Side-chain replacements in a nanobody directed at archaeal CutA

This site on the archaeal divalent-cation tolerance protein CutA poses a mixed chemical problem: aromatic and aliphatic surfaces lie among charged side chains and exposed backbone, so a binder must cover nonpolar patches without stranding polar groups. All structures and binding outcomes described here are computed, and none is measured.

Target sequence: MYNIAVVTTTLPGNLSDNDVMKFRSSPIEQGLCACSQSQRIDSSYMWKGELQHDAEWSITLKTTLSKLEHLITYLDEAHPYDVPQIVYNKETTTQAYYSWMLETLVD

Starting nanobody sequence: EVQLVESGGGVVQPGGSLRLSCAASGFTSKALSMYWYRQAAGIERELIASITFILTADYVDSVKGRFTISRDNSENTMYLQMNSLRAEDTGLYYCAALKVYIGSHHETYWGQGTLVTVSS

Co-folded model of the target and the binder:
């Protein structure tokens, strides 16, 4: 089984494409994840008993299980929210993608 | 308690330079964006420069090329380097910070201002 870690976080929807690109690129440049993706989303959530609706960016980051803890620590430090969404799961992938990820994330 | 404290204001001759600082305390995480505003006598406070947590800066035309905003997220401090100062730059300079708790739930915090006087 070829298992990887997939981490999802969000950013405010009023951030520019360039700011979001810088955010999703930084953990790759630091060797903490192999791939990151962003998309615009609409979010709904409860805050102090009131239903909230806002536009956000969804950021998905893919890394090895061995780098997951370091990636989560990085995101927690880098994130501009007081209570950021940092949700992660173990996912199964194909041999080719897994091998590419290992080669990309030397160490 | 969240506080923003400006420093670095003073009196300077036309063509001179000043460096303003804004130190933030009481934040549990870094601000999404920080801003410099200025207020001349008898005029409403105006935004002059902004910088995001990912260090993207923006300026109004009247200061572009002369002023440089920067921030140090590890110290939660923002700076404004002001070069080629003109009499029109005289005013009270405020820093502001936009904090996001979750989603679009946000608050803006203001400093007390630091006075910049450009005169001979």
């Amino acid at each position: 089984m070829y298992n990887i870690a997939v981490v999802t976080t969000t950013l405010p929807g009023n951030l520019s494409d360039n700011d979001v690109m810088k955010f999703r690129s930084s953990p790759i440049e630091q060797g903490l994840c192999a791939c990151s993706q962003s998309q615009r989303i609409d979010s709904s959530y409860m805050w102090k008993g009131e239903l909230q609706h806002d536009a956000e960016w969804s950021i998905t980051l893919k890394t090895t299980l061995s780098k997951l803890e370091h990636l989560i620590t990085y995101l927690d430090e880098a994130h501009p929210y007081d209570v950021p969404q940092i949700v992660y799961n173990k996912e199964t992938t194909t041999q080719a993608y897994y091998s590419w990820m290992l080669e990309t994330l030397v160490d | 308690e969240v506080q923003l404290v400006e420093s670095g204001g003073g009196v300077v001759q036309p063509g001179g330079s000043l460096r303003l600082s804004c130190a933030a305390s009481g934040f549990t995480s870094k601000a999404l964006s920080m801003y410099w505003y200025r207020q001349a006598a008898g005029i409403e406070r105006e935004l002059i420069a902004s910088i995001t947590f990912i260090l993207t800066a923006d300026y109004v035309d009247s200061v572009k090329g002369r002023f440089t905003i920067s921030r140090d997220n590890s110290e939660n401090t923002m700076y404004l380097q002001m070069n080629s100062l003109r009499a029109e730059d005289t005013g009270l300079y405020y820093c502001a910070a936009l904090k996001v708790y979750i989603g679009s739930h946000h608050e803006t915090y203001w400093g007390q201002g630091t006075l910049v006087t450009v005169s001979s």

Residues are numbered sequentially along each chain, not by an antibody scheme. Every replacement is in the nanobody, and each design is compared with the template, the best design so far.

(1) Replacement p.Ile54Val shortens a CDR2 side chain that rests against Asp19, Lys22 and Phe23 of a target helix. Predicted binding strength is higher than for the template, and the replacement is kept. Valine touches the same residues, so it may simply fit more comfortably, although shifting contacts in CDR1 and CDR3 leave the cause uncertain.

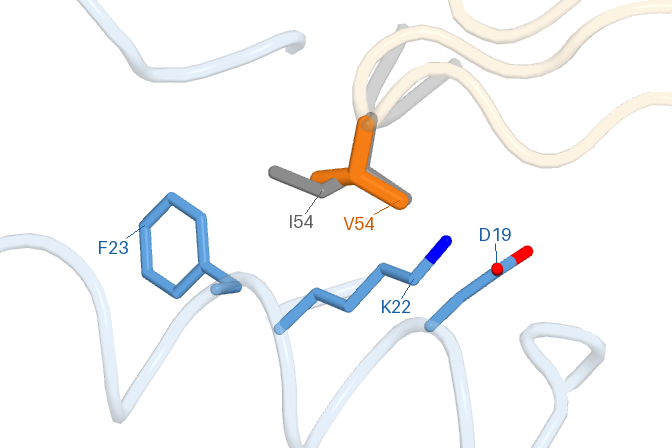
Replacement p.Ile54Val beside target Asp19, Lys22 and Phe23, with the old side chain gray, the new one orange and target residues blue. Here and below, any dashes link polar atoms that lie close in one sampled model; the discussion ignores those that don't recur across predictions.

(2) Consider p.Ser104Ile in CDR3, where serine hydrogen-bonds to target Asp54 through both side chain and backbone. It hurts predicted binding and is dropped. Isoleucine only grazes target Tyr45, and the loss of a polar partner for Asp54 is the likely cost.

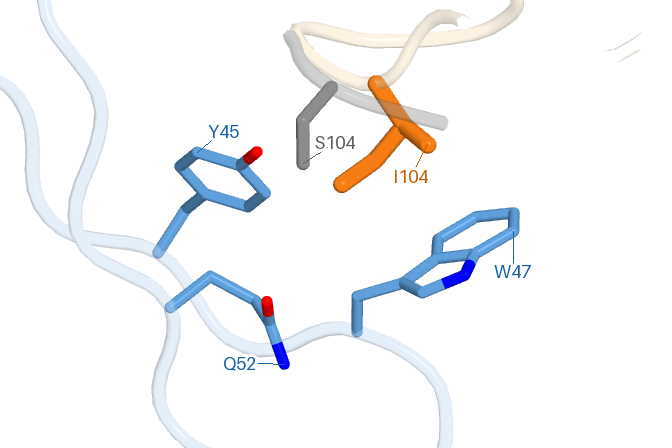
Replacement p.Ser104Ile near target Tyr45, Trp47 and Gln52, with the old binder superimposed on the new pose.

(3) This design pairs p.Phe53Ser in CDR2 with p.Val100Ile in CDR3. Phe53 lies against target Leu15, Phe23 and Pro80, and Val100 against target Tyr81. Once both are made, the modelled interaction is severely undermined, and the template stands. Ser53 bonds to the backbone of target Glu77, while Ile100 additionally reaches target Pro12 and Pro80. Uncovering the nonpolar patch beneath the ring probably outweighs these gains.

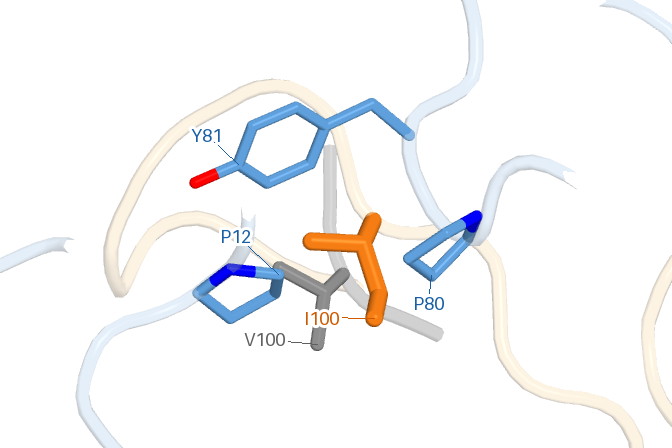
Replacement p.Val100Ile with target Pro12, Pro80 and Tyr81.

(4) Replacement p.Thr56Lys alters a CDR2 residue that hydrogen-bonds to target Asp19 and Lys22. Owing to it, the predicted complex weakens greatly, so threonine stays. Lysine makes neither bond and merely brushes the helix, where target Lys22 may repel it.

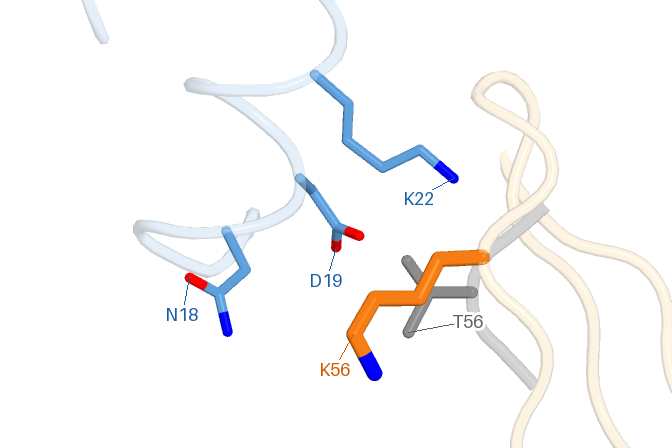
Replacement p.Thr56Lys with target Asn18, Asp19 and Lys22.

(5) Replacements p.Leu32Phe and p.Val54Asn change a CDR1 leucine touching target Pro12, Leu15 and Pro80, and the valine on the target helix. Computed binding strength is far lower than for the template, and neither is kept. Phe32 retains leucine's partners, whereas Asn54 bonds to the backbone of target Asp19 and leaves Phe23. Lost nonpolar contact or crowding by the new ring could be responsible.

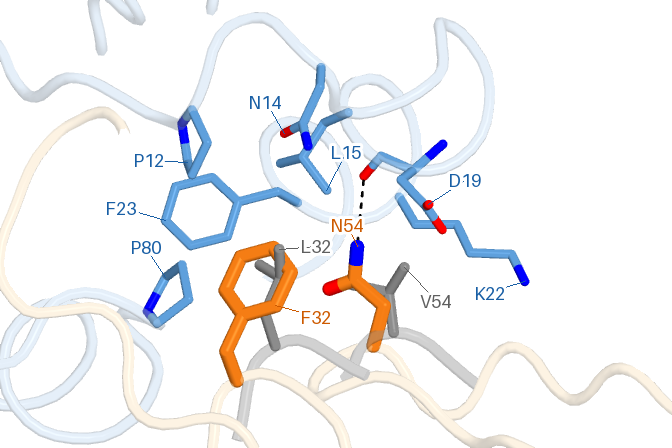
Replacements p.Leu32Phe and p.Val54Asn with target Pro12, Leu15, Asp19, Lys22, Phe23 and Pro80.

(6) Consider p.Ser29Pro in CDR1, where serine hydrogen-bonds to target Asp82 and the Pro80 backbone. It scarcely changes predicted binding, and the template stands. Proline lies along the target loop from His79 to Asp82, and CDR3 gains backbone bonds to Asp82, perhaps offsetting those that serine made.

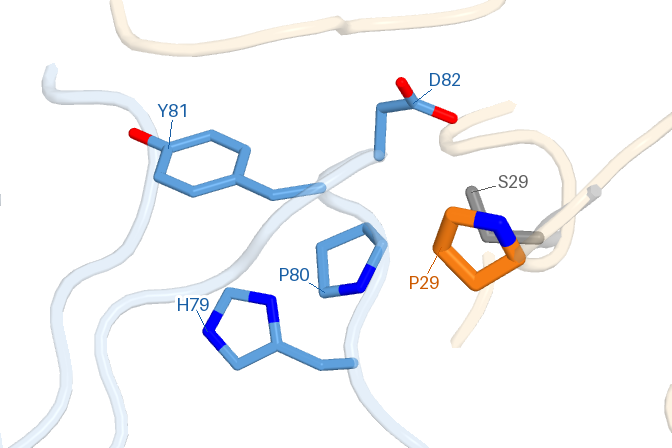
Replacement p.Ser29Pro with target His79, Pro80, Tyr81 and Asp82.

(7) Here p.Phe53Ser alone removes the ring that covers target Leu15, Phe23 and Pro80. Once it is made, the predicted interaction is severely undermined, and phenylalanine stays. The variant cannot be placed reliably on the target. This replacement could by itself account for design 3, probably because serine cannot bury the patch.

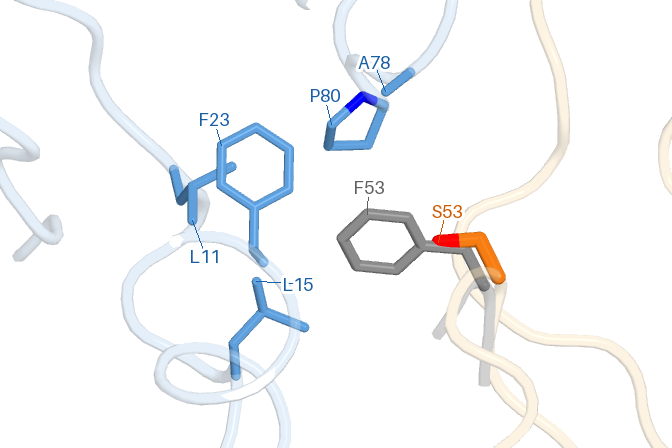
Replacement p.Phe53Ser with target Leu15, Phe23 and Pro80.

(8) Replacement p.His105Arg changes a CDR3 residue that touches target Tyr45, Trp47 and Gln52, hydrogen-bonding to the latter two. With it, the modelled complex holds about as well as before, and the template is unchanged. Arginine loses the Trp47 bond but forms a salt bridge with target Asp54, apparently an even exchange.

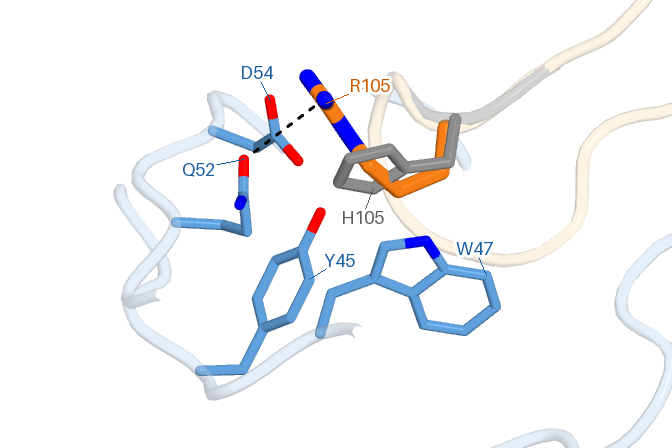
Replacement p.His105Arg with target Tyr45, Trp47, Gln52 and Asp54.

(9) Replacements p.Ser29His and p.Val54Tyr enlarge the serine bonded to target Pro80 and Asp82 and the valine against target Asp19, Lys22 and Phe23. Predicted binding strength is lower than for the template, and both are dropped. His29 touches Asp82 without hydrogen-bonding, while Tyr54 reaches target Leu15 and nanobody Phe53 loses it. Either the missing bonds or competition between neighboring rings may matter.

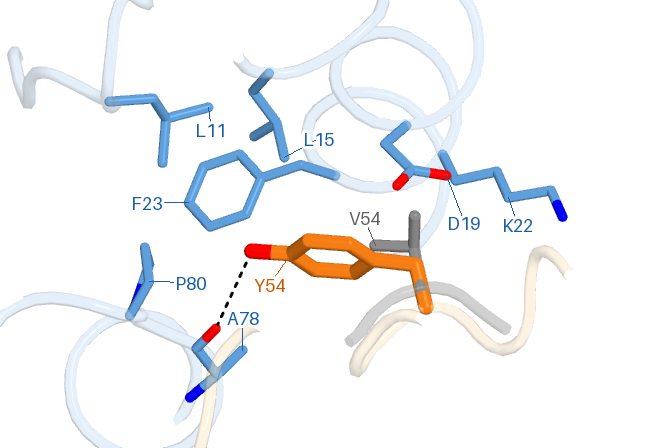
Replacement p.Val54Tyr with target Leu15, Asp19, Lys22 and Phe23.

(10) Consider p.Ile102Thr with p.His105Trp in CDR3. Ile102 meets target Tyr45, Trp47 and Tyr81, and His105 bonds to target Trp47 and Gln52. The pair hurts predicted binding and is set aside. Thr102 bonds to Tyr45 but leaves Tyr81, and Trp105 touches only Trp47, so either could loosen the loop's hold.

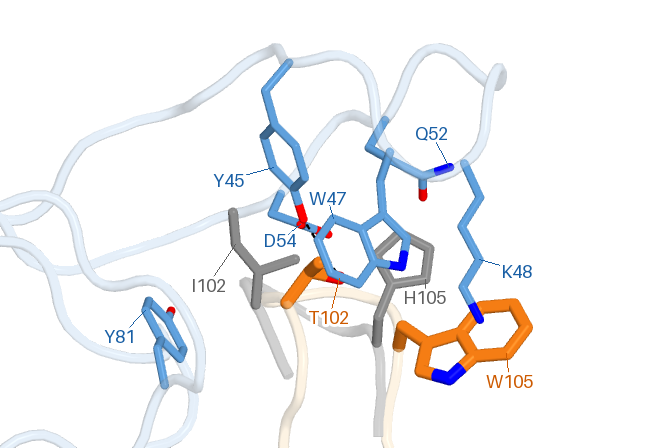
Replacements p.Ile102Thr and p.His105Trp with target Tyr45, Trp47, Gln52 and Tyr81.

(11) Replacements p.Gly103Ser and p.Ser104Arg alter CDR3 neighbors that hydrogen-bond to target Tyr81 and Asp54, respectively. Once they are made, the computed interaction is roughly preserved, and the template stands. Ser103 adds a bond to Asp54, and Arg104 forms a salt bridge with it while bonding to target Gln52. Unlike in design 2, the carboxylate keeps polar partners, which may explain the tolerance.

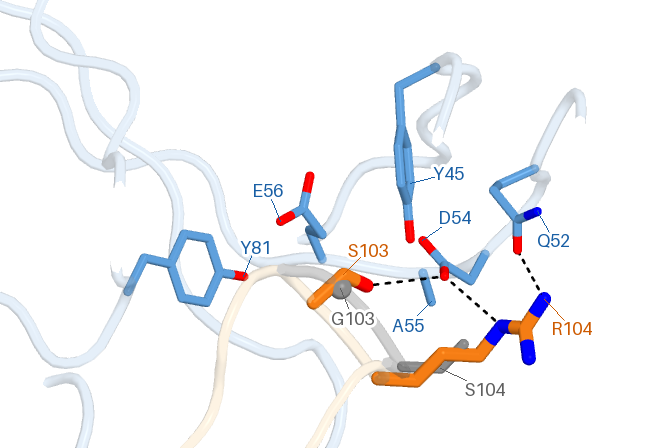
Replacements p.Gly103Ser and p.Ser104Arg with target Tyr45, Gln52, Asp54, Glu56 and Tyr81.

(12) Replacement p.Lys30Pro removes a CDR1 lysine that hydrogen-bonds to the backbone of target Glu77. Owing to it, the predicted complex strengthens, and this design becomes the template. Proline sits against target Ala78, and nanobody Ser29 settles onto target Pro80. The ring may stiffen CDR1 in a shape that suits this helix end.

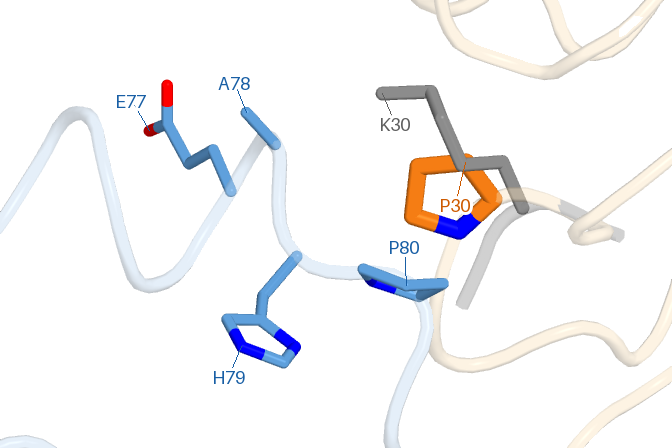
Replacement p.Lys30Pro with target Glu77, Ala78, His79 and Pro80.

(13) Replacements p.Ser29Glu and p.Val54Lys put charges where serine bonds to target Pro80 and Asp82 and valine meets target Asp19, Lys22 and Phe23. Predicted binding strength is far lower than for the template, and neither is kept. No dependable bound arrangement emerges. Glutamate may be repelled by Asp82, or lysine by Lys22, but the effects cannot be separated.

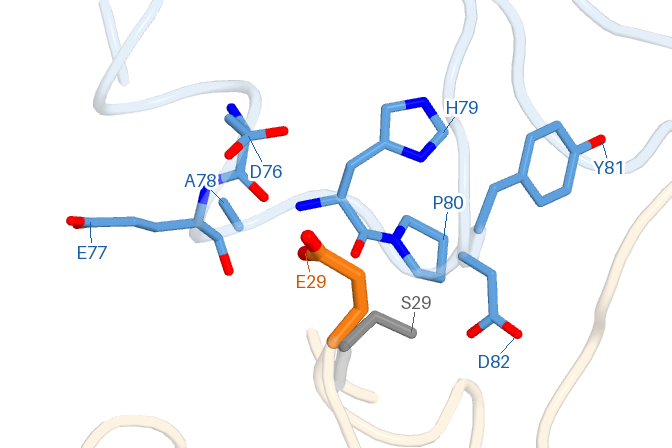
Replacement p.Ser29Glu near target Pro80, Tyr81 and Asp82, with the variant superimposed on the earlier design's pose.

(14) Consider p.Lys99Arg with p.His105Gln in CDR3. Lys99 forms a salt bridge with target Asp82, while His105 touches target Tyr45 and Trp47 and bonds to Gln52. The pair helps predicted binding, and both enter the template. Arg99 keeps the bridge, Gln105 adds a bond to Tyr45, and nanobody Val100 and Tyr101 gain backbone bonds to target Asp82 and Val83, respectively. This fuller network may explain the gain, though neither replacement can be credited alone.

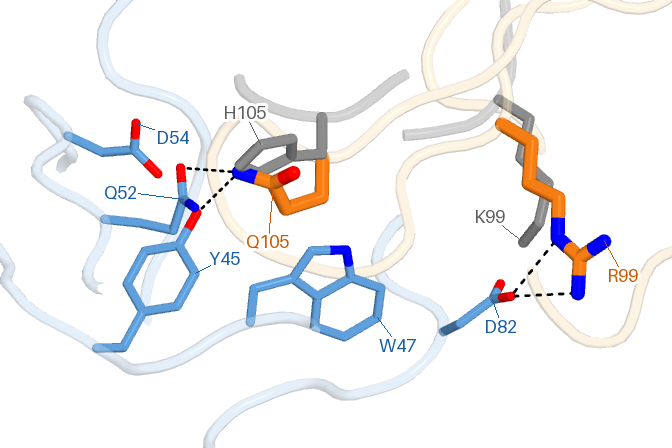
Replacements p.Lys99Arg and p.His105Gln with target Tyr45, Trp47, Gln52 and Asp82.

(15) Replacements p.Arg99Thr and p.Val100Trp change the arginine paired with target Asp82 and the valine against target Tyr81. Once they are made, the modelled interaction is severely undermined, and the template stands. Thr99 finds no lasting partner, while Trp100 keeps valine's contacts and adds target Pro12. The lost salt bridge is a likely cause, although tryptophan's bulk may contribute.

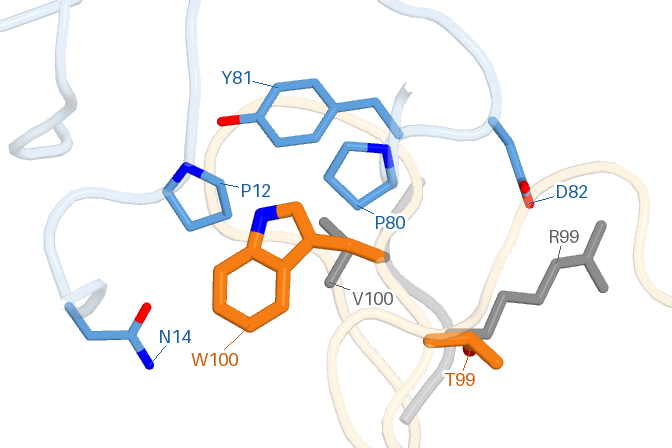
Replacements p.Arg99Thr and p.Val100Trp with target Pro12, Tyr81 and Asp82.

(16) This design combines p.Arg99Thr, at the bridge to target Asp82, with p.Gln105Trp, where glutamine bonds to target Tyr45 and Gln52. Owing to the pair, the predicted complex weakens greatly, and both are dropped. Thr99 again lacks stable contact, and Trp105 meets only target Trp47. The parallel with design 15 points to the salt bridge, but glutamine's bonds disappear too.

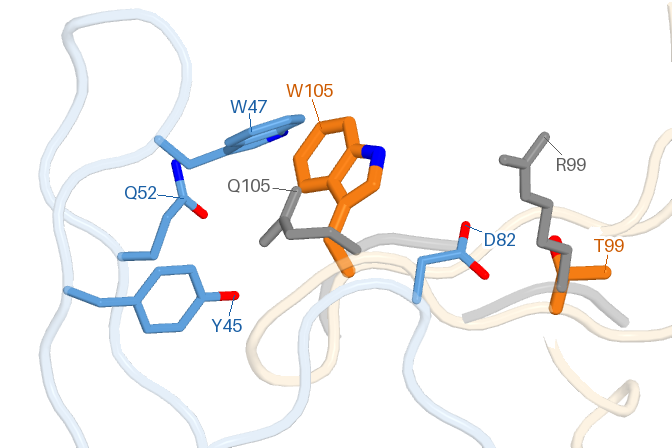
Replacements p.Arg99Thr and p.Gln105Trp with target Tyr45, Trp47, Gln52 and Asp82.

(17) Replacements p.Thr52Val and p.Tyr101Phe each remove a hydroxyl. Thr52 in CDR2 hydrogen-bonds to target Asp19, and Tyr101 in CDR3 lies against target Trp47 and Asp82. Computed binding strength is far lower than for the template, which is retained. Val52 touches Asp19 without bonding, while Phe101 keeps tyrosine's contacts. An unsatisfied carboxylate may contribute, but the contacts do not fully explain so large a loss.

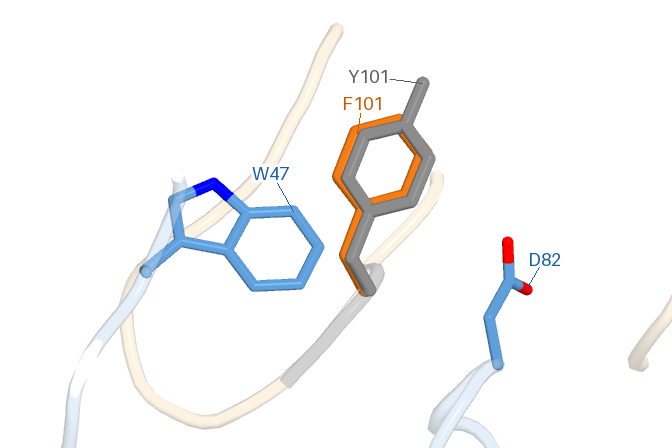
Replacement p.Tyr101Phe with target Trp47 and Asp82.

(18) Consider p.Phe53Asp, which puts a carboxylate where the ring meets target Leu15, Phe23 and Pro80. It badly hurts predicted binding and is dropped. Aspartate only skims target Ala78 and Pro80. Like serine, it is probably too small and polar for this patch.

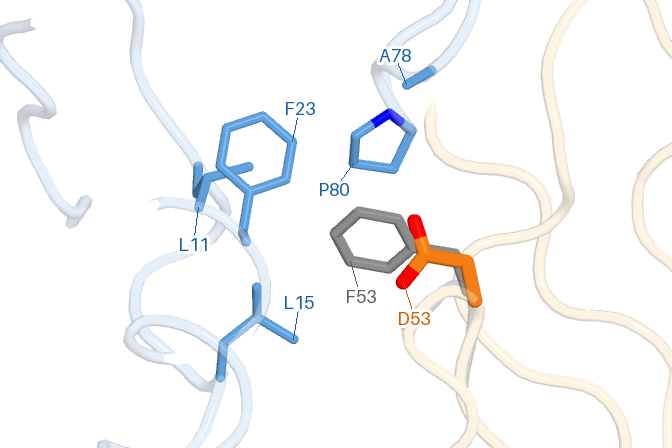
Replacement p.Phe53Asp with target Leu15, Phe23, Ala78 and Pro80.

The best overall is design 14, which carries p.Lys30Pro, p.Ile54Val, p.Lys99Arg and p.His105Gln. It is predicted to bind far better than the starting nanobody, and its interface is modelled with confidence.

Final sequence: EVQLVESGGGVVQPGGSLRLSCAASGFTSPALSMYWYRQAAGIERELIASITFVLTADYVDSVKGRFTISRDNSENTMYLQMNSLRAEDTGLYYCAALRVYIGSQHETYWGQGTLVTVSS

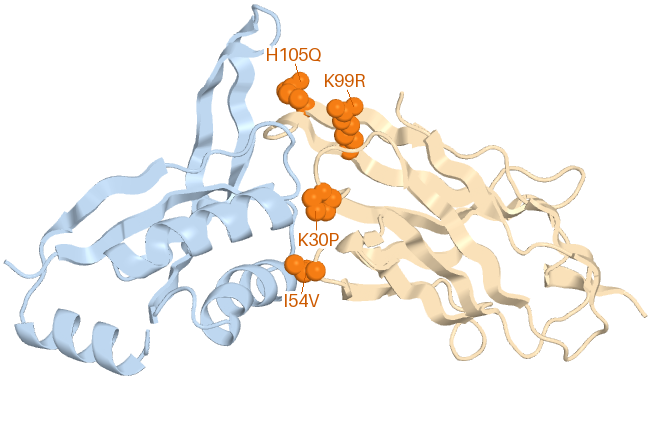
The final complex, with the target pale blue, the nanobody pale orange and side chains that differ from the start as orange spheres.

The predictions favor a binder with a nonpolar center and closely matched polar surroundings. Nanobody Phe53, beside Leu32, covers the target patch of Leu15, Phe23 and Pro80, with compact valine preferred at position 54 and proline at 30. Binder threonines 52 and 56 supply short hydrogen-bonding groups to the helix bearing target Asp19 and Lys22.

In CDR3, the favored arrangement has a positive charge at 99 for target Asp82, backbone pairing from 100 and 101 to the same loop, and nonpolar Ile102 against the target's aromatic rings. Polar side chains at 104 and 105 serve target Asp54, Tyr45 and Gln52. The clearest choices to avoid are small polar residues at binder position 53, lysine at 56 and isoleucine at 104. On evidence from paired replacements only, the predictions also disfavor losing the charge at 99, removing the hydroxyls at 52 and 101, tryptophan at 105, and bulky or polar residues at 54.